# Reading a Gluconokinase Minibinder Through Its Substitutions

The target is gluconokinase from *Chloropicon roscoffensis*.

Target sequence: MSIAVVMGVSGSGKSELCRRVVGRVGLGARWIEGDDLHPPENIAKMASGVPLDDRDRQPWLKKINARLHEVKGGASSECPVLVSCSALKESYREKLREGFEEGEVTFVWLHISDEAELQARLTGRSQHFMPASLVRSQLEALETPRGCVRLDATRPKEELAQILISHLSNRL

Starting binder: MTEVERALAEFIAVQERMDRDMERYAASPDFDDLDLDLALKIMDKFYNESYRKLVEAIRRELQ

The two are predicted to dock like this:
């Protein structure tokens, strides 16, 4: 069983990489979009324009972790499972891997630090202007992961997908 | 008055709200960058819904 958390700042291409990997691997590969596991209360709060706090985030991170344990216990454990989650802080990554043995969860970091390129990606994705200060704060919040697979987010997505598939295939 | 004019006004208002929310988040000490992906998804949902309503209104006017 190979579990990979695809992490990085918003705009680094986490979901697109996950989509391409499962599309290339095919049957049995799974992608869990971490944001899909937010409880309805969190969605309603954000939809009202109010930011989440730490009490809101903890149940969400626990749900992602629980889903990973459920998938680990599934009938077929030979195919990769990918999770997309920004996971910018070590404490978040610790919660995501809670209860797993060392090496069972691989963090894959889509690295990008060029503020102008990141801003352009976010603006194009979101259909409106993205403040530079918000882009910068994401980069500043990132706590550099240790012992991860580091990928250059500026490389072609096909190339990144192939590298990740090769890495996951060799984890036997 | 027309359905199109109403739908267009709503579409513009949604975009103005999205800009205000983004600026508020950028200025807020409570906003954690972990939340940004969710915020963008919610904003995309509001944008797409208002856009779809506008397109449908235009389509009905052209019948």
């Amino acid at each position: 069983m190979s579990i990979a958390v695809v992490m990085g700042v918003s705009g680094s291409g986490k979901s697109e990489l996950c989509r391409r990997v499962v599309g290339r691997v095919g049957l049995g590969a799974r992608w869990i979009e971490g944001d899909d596991l937010h409880p309805p209360e969190n969605i309603a709060k954000m939809a009202s324009g109010v930011p989440l706090d730490d009490r809101d985030r903890q149940p969400w991170l626990k749900k992602i972790n629980a889903r990973l344990h459920e998938v680990k216990g599934g009938a077929s454990s030979e195919c990769p499972v990918l999770v997309s989650c920004s996971a910018l802080k070590e404490s978040y990554r610790e919660k995501l891997r809670e209860g797993f043995e060392e090496g069972e969860v691989t963090f894959v970091w889509l690295h990008i630090s060029d503020e102008a390129e990141l801003q352009a990606r976010l603006t194009g994705r979101s259909q409106h202007f993205m403040p530079a200060s918000l882009v910068r704060s994401q980069l500043e919040a990132l706590e550099t992961p240790r012992g991860c697979v580091r990928l250059d987010a500026t490389r072609p997505k096909e190339e990144l997908a192939q590298i990740l598939i090769s890495h996951l295939s060799n984890r036997l | 008055m027309t359905e199109v004019e109403r739908a267009l006004a709503e579409f513009i208002a949604v975009q103005e709200r999205m800009d205000r929310d983004m600026e508020r988040y950028a200025a807020s000490p409570d906003f954690d960058d972990l939340d940004l992906d969710l915020a963008l998804k919610i904003m995309d949902k509001f944008y797409n819904e208002s856009y779809r309503k506008l397109v449908e209104a235009i389509r009905r006017e052209l019948q």

Nothing here is measured in a lab: every structure and every effect on binding is a model's prediction.

## Candidate 1: p.Tyr25Phe

Does p.Tyr25Phe, in the binder's first helix, raise, lower or preserve predicted binding?

Result: It raises it, and this becomes the running best. Tyr25 rests against the target's Pro51, while Phe25 also reaches Met46, Gly49 and Val50. Dropping the hydroxyl probably lets the ring settle into this largely nonpolar patch.

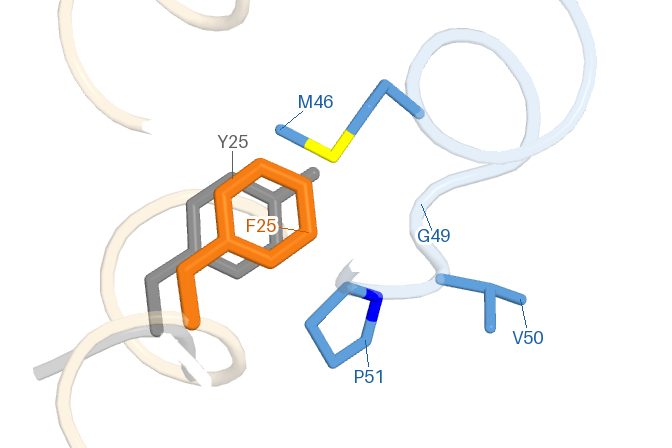
p.Tyr25Phe beside Met46, Gly49, Val50 and Pro51, with the old side chain gray, the new one orange and target residues blue. The close-ups each come from a single predicted structure, whose polar contacts are dashed; the text goes by what most predictions agree on, which may be fewer bonds.

## Candidate 2: p.Asp35Leu

True or false: p.Asp35Leu, in the binder's second helix, would boost predicted affinity.

Result: False; it falls sharply, and the running best stands. The binder's Asp35 lies against the target's Leu52 and forms a salt bridge with Arg57. With leucine, the model cannot place the binder confidently. Leucine has no charge to offer the arginine, which may explain the loss.

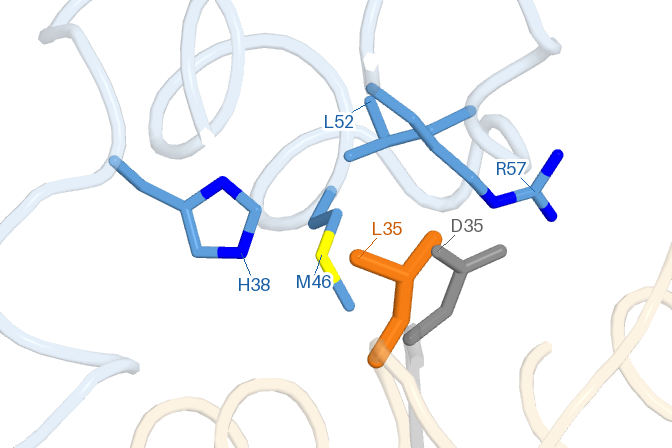
p.Asp35Leu near the target's His38, Met46, Leu52 and Arg57.

## Candidate 3: p.Phe31Leu

What happens to binding with p.Phe31Leu, in the loop between the binder's helices?

Result: It likely goes down, so Phe31 stays. The ring touches both Pro51 and Leu134 of the target, and the smaller leucine may be unable to span them. The variant has no reliable modelled position in which to check this.

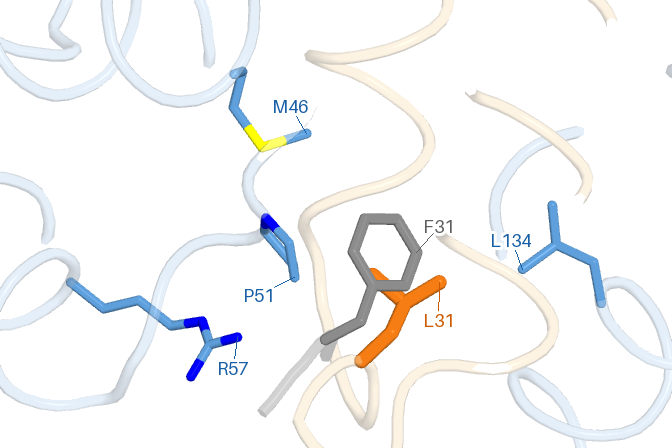
p.Phe31Leu among the target's Met46, Pro51, Arg57 and Leu134.

## Candidate 4: p.Asp21Asn and p.Met43Ala

Would p.Asp21Asn in the first helix, together with p.Met43Ala in the second, hurt how the binder sticks?

Result: No, the pair is predicted to help, and both enter the running best. Asn21 keeps the aspartate's contact with the target's Gly49 and adds a hydrogen bond to the Ala47 backbone, which the binder's Arg17 stops making. Ala43 sits against the target's His128, which Met43 only grazes. An amide can donate a hydrogen bond and a small side chain may allow a closer approach, but neither substitution can be credited alone.

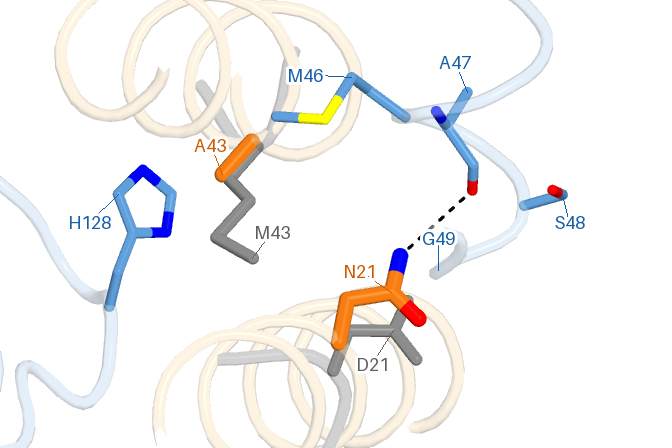
p.Asp21Asn and p.Met43Ala with the target's Ala47, Gly49 and His128.

## Candidate 5: p.Phe25Leu

Does p.Phe25Leu, in the first helix, raise, lower or preserve predicted binding?

Result: It lowers it, and Phe25 remains. Both side chains touch the target's Met46, Gly49, Val50 and Pro51, so the partners alone do not explain the drop. A flat ring may cover this patch better than a branched chain.

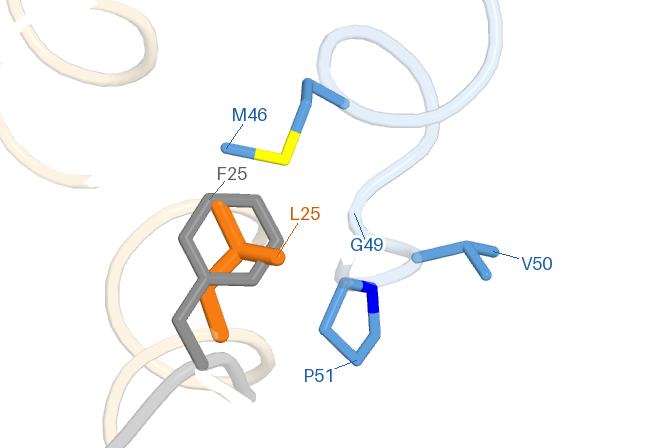
p.Phe25Leu against the target's Met46, Gly49, Val50 and Pro51.

## Candidate 6: p.Asn21Tyr

True or false: p.Asn21Tyr, in the first helix, would boost predicted affinity.

Result: False; it drops steeply, and Asn21 is kept. Tyrosine trades the hydrogen bond to the target's Ala47 backbone for one to Met46, and touches Met46 as well as Gly49. These contacts look reasonable, but the large ring may be awkward to fit so near the target's backbone.

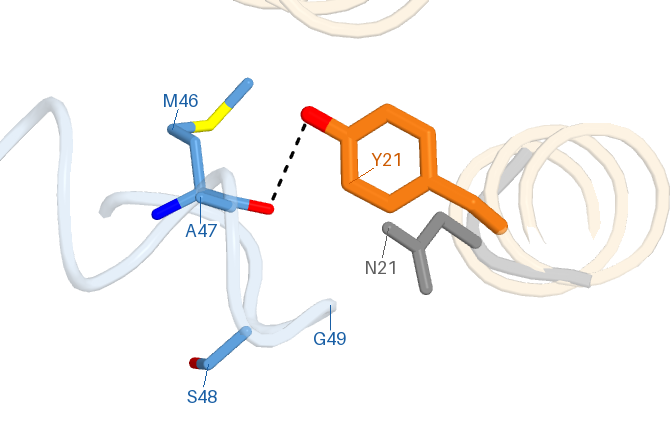
p.Asn21Tyr alongside the target's Met46, Ala47, Ser48 and Gly49.

## Candidate 7: p.Ala39Leu

What happens to binding with p.Ala39Leu, in the second helix?

Result: It likely weakens, so the running best is unchanged. Leu39 presses against the target's Met46, which alanine scarcely reaches. However, the binder's Asn21 loses its hold on Ala47 and Gly49, and its Phe31 leaves Pro51. The extra bulk seems to push neighboring contacts apart.

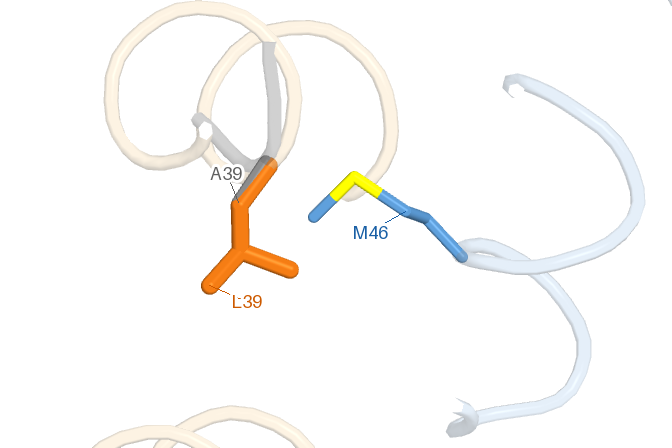
p.Ala39Leu next to the target's Met46.

## Candidate 8: p.Gln15Leu

Would p.Gln15Leu, in the first helix, hurt how the binder sticks?

Result: No, it likely has no real effect, and it is not adopted. Glutamine and leucine both merely brush the target's His128. At the rim of the interface, a more hydrophobic side chain probably has little to bury.

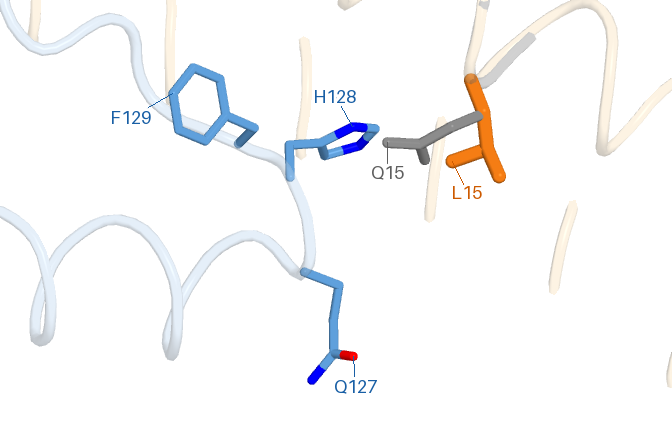
p.Gln15Leu near the target's Gln127, His128 and Phe129.

## Candidate 9: p.Asn21His

Does p.Asn21His, in the first helix, raise, lower or preserve predicted binding?

Result: It roughly preserves it, and the running best keeps Asn21. Histidine lies against the target's Ser48 and Gly49 without the hydrogen bond to Ala47. That bond therefore looks replaceable, and histidine's smaller polar ring may fit where tyrosine struggles.

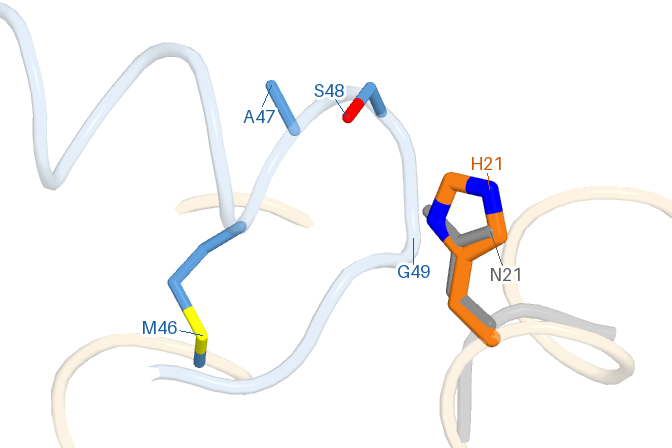
p.Asn21His alongside the target's Met46, Ala47, Ser48 and Gly49.

## Candidate 10: p.Ala26Pro

True or false: p.Ala26Pro, late in the first helix, would boost predicted affinity.

Result: False; it falls a long way, and Ala26 stays. Alanine touches the target's Pro131 and Leu134, whereas proline keeps only Leu134. Proline also lacks the backbone NH that a helix uses for hydrogen bonding, so it may distort the turn carrying the binder's Phe25.

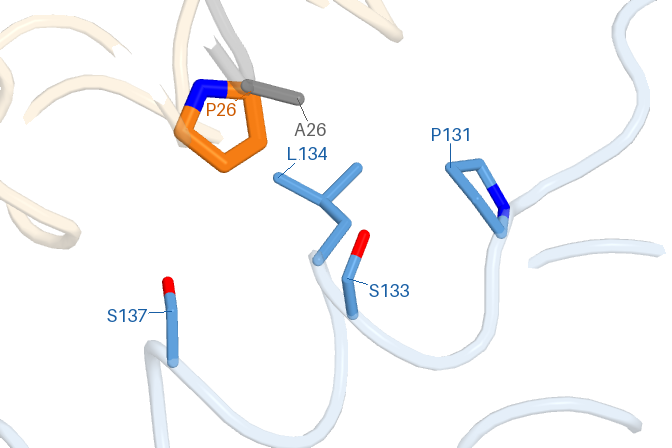
p.Ala26Pro facing the target's Pro131, Ser133, Leu134 and Ser137.

## Candidate 11: p.Asp37Pro

What happens to binding with p.Asp37Pro, in the second helix?

Result: It likely declines, and the substitution is dropped. Asp37 hydrogen-bonds to the target's Ser10 and Ser86 and forms a salt bridge with Lys14. Proline gives up these bonds and only skims the site. Their loss apparently outweighs any relief from removing a negative charge near the target's Asp35.

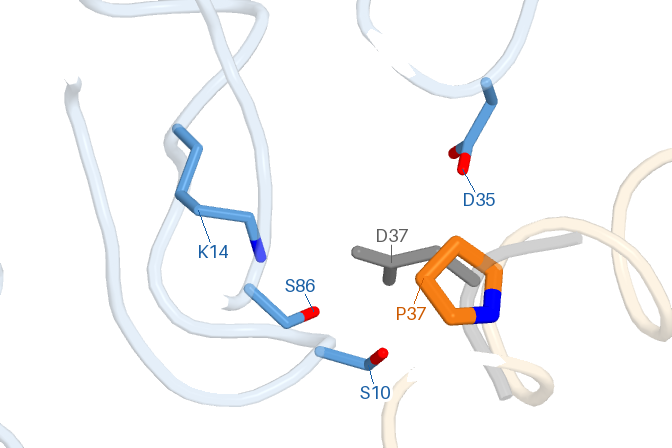
p.Asp37Pro among the target's Ser10, Lys14, Asp35 and Ser86.

## Candidate 12: p.Asp33Pro

Would p.Asp33Pro, at the start of the second helix, hurt how the binder sticks?

Result: No, it should actually help, says the model, and it joins the running best. Like aspartate, Pro33 touches the target's Gln138 and Ala141, but it exchanges Leu88 for Ser137. The binder's Asp32 gains a salt bridge with the target's Arg57, while also nearing the like-charged Asp54. Proline suits the start of a helix, where no backbone NH is needed, and may steady this turn.

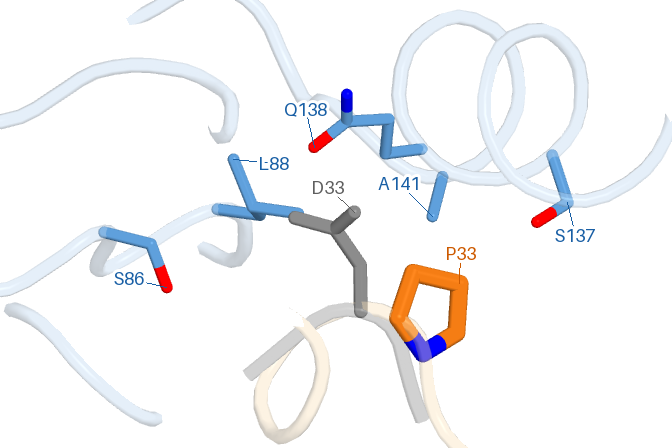
p.Asp33Pro with the target's Leu88, Ser137, Gln138 and Ala141.

## Candidate 13: p.Asn21Phe and p.Leu38Gln

Do p.Asn21Phe in the first helix and p.Leu38Gln in the second together raise, lower or preserve predicted binding?

Result: They lower it greatly, and neither is kept. Phe21 touches the target's Met46, Ala47 and Gly49 but loses the hydrogen bond to Ala47. Gln38 retains leucine's contacts with the target's Asp35, His38 and Ile43, adding Met46 and a hydrogen bond to the Asp35 backbone. The ring at 21 recalls the tyrosine result, though a polar group beside Ile43 and Met46 could also be costly. The effects cannot be separated.

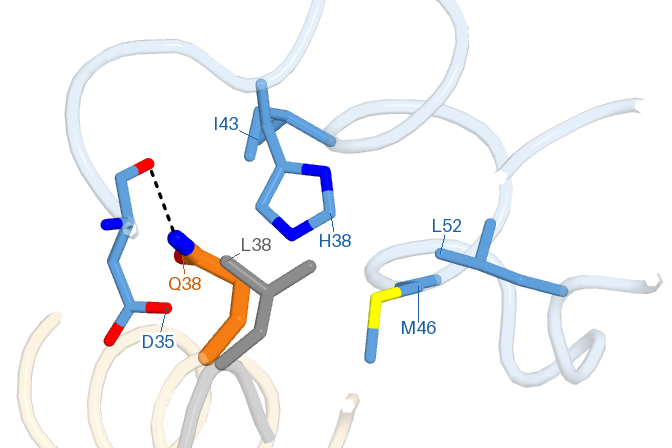
p.Leu38Gln among the target's Asp35, His38, Ile43, Met46 and Leu52.

## Candidate 14: p.Leu38Phe

True or false: p.Leu38Phe, in the second helix, would boost predicted affinity.

Result: False; it stays about level, so Leu38 remains. Phenylalanine keeps leucine's partners, extends to the target's Asn42, Met46 and Leu52, and makes a backbone hydrogen bond to the target's Asp35. Meanwhile the binder's Asp32 loses its hydrogen bond to Tyr92, and its Asp37 loses the backbone bond to Ser10. Gains and losses may cancel.

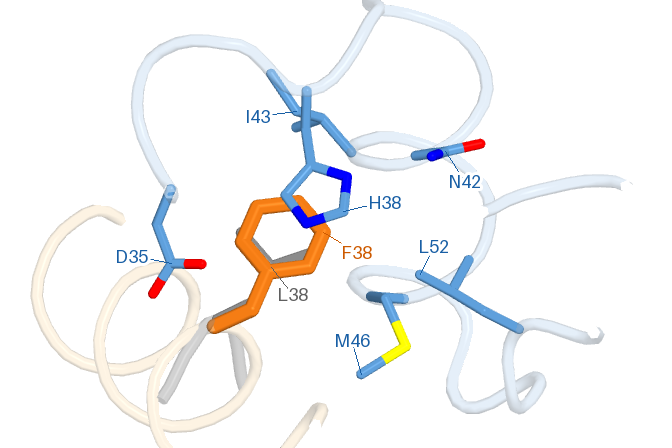
p.Leu38Phe with the target's His38, Asn42, Ile43, Met46 and Leu52.

## Candidate 15: p.Ala43Val

What happens to binding with p.Ala43Val, in the second helix?

Result: It likely stays put, and the running best keeps Ala43. Both residues lie against the target's His128. There seems to be room for valine's extra methyl groups, but they find no new partner.

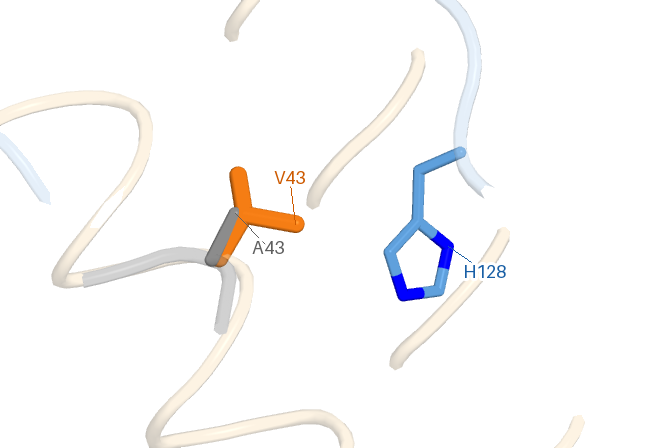
p.Ala43Val beside the target's His128.

## Candidate 16: p.Met22Phe

Would p.Met22Phe, in the first helix, hurt how the binder sticks?

Result: No, the model sees little difference, and Met22 is retained. Methionine touches the target's Pro131, while phenylalanine also reaches His128, Met130 and Leu134. The contacts do not explain why this wider reach brings no benefit.

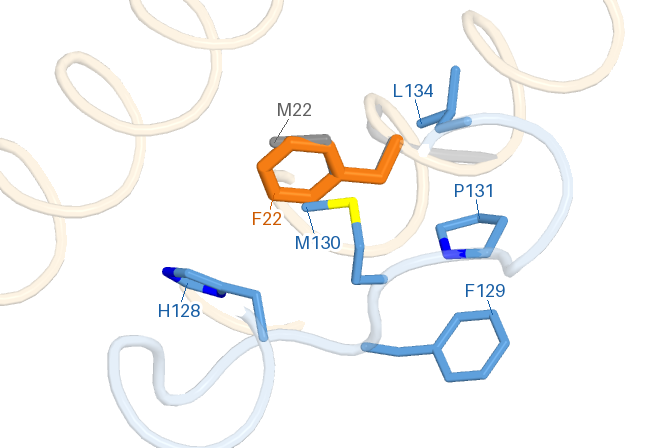
p.Met22Phe against the target's His128, Met130, Pro131 and Leu134.

## Candidate 17: p.Phe25Leu

With Pro33 now in the binder, does p.Phe25Leu in the first helix raise, lower or preserve predicted binding?

Result: It lowers it again, and Phe25 stays. Leucine still meets the same target residues as the ring: Met46, Gly49, Val50 and Pro51. A loss in both backgrounds supports the inference that shape matters here as well as hydrophobicity.

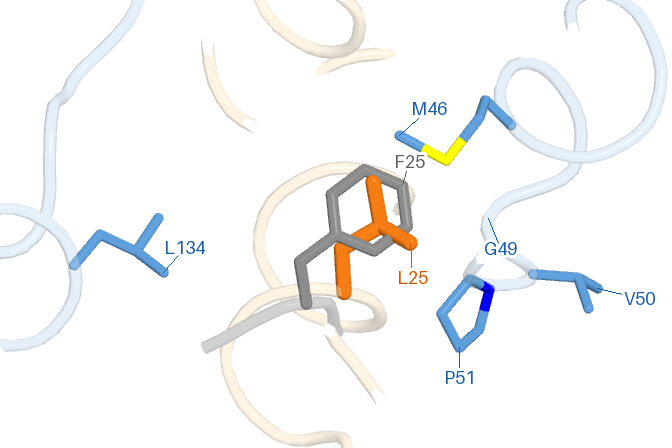
p.Phe25Leu with the target's Met46, Gly49, Val50, Pro51 and Leu134.

## Candidate 18: p.Leu34Gly

True or false: p.Leu34Gly, near the start of the second helix, would boost predicted affinity.

Result: True, it goes up, making this the running best. Leu34 lies against the target's Trp60, Ser86 and Tyr92. Glycine gives up that packing and makes a backbone hydrogen bond to Ser86. The binder's Asp32 now rests against Tyr92 and no longer sits close to the target's Asp54. Removing the side chain may let the turn settle nearer the surface.

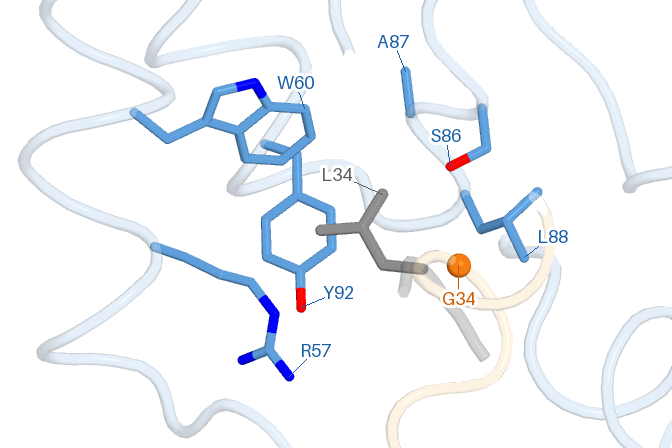
p.Leu34Gly near the target's Arg57, Trp60, Ser86 and Tyr92.

## What the target wants

The best design overall is candidate 18, which carries p.Asp21Asn, p.Tyr25Phe, p.Asp33Pro, p.Leu34Gly and p.Met43Ala. It is predicted to bind far better than the starting design, with a confidently modelled interface.

Final binder: MTEVERALAEFIAVQERMDRNMERFAASPDFDPGDLDLALKIADKFYNESYRKLVEAIRRELQ

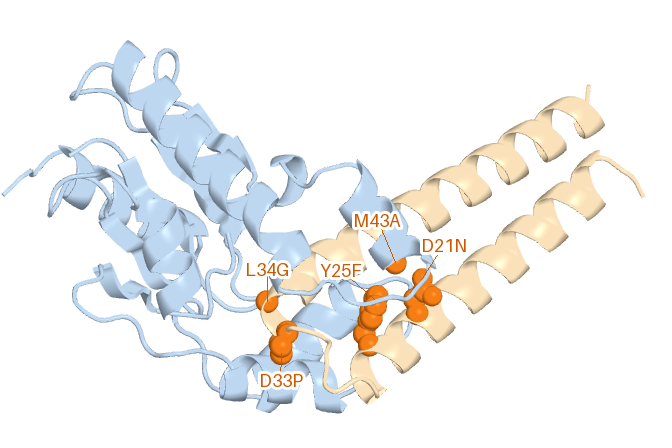
The final complex, with the target pale blue, the binder pale orange and the side chains that differ from the start as orange spheres.

The predictions favor phenylalanine at binder positions 25 and 31. The first covers the target's Met46 and Gly49 to Pro51, and the second spans Pro51 and Leu134. Leucine falls short at both.

They also favor keeping the binder's acidic residues at 35 and 37. In the final model, its Asp35 pairs with the target's Arg57, and its Asp37 bonds to Ser10 and pairs with Lys14 and Arg125. Just before these, Pro33 and Gly34 make a compact start to the helix, with a backbone bond to the target's Ser86.

Elsewhere on the binder, modest side chains do well: asparagine or histidine at 21, alanine at 26 and 39, and alanine or valine at 43. Larger hydrophobic residues at 22 and 38 add contacts without a predicted gain, and leucine at 15 changes little.

The predictions argue against tyrosine and possibly phenylalanine at 21, added bulk at 39, proline at 26 or 37, and trading the charge at 35 for a hydrophobic side chain.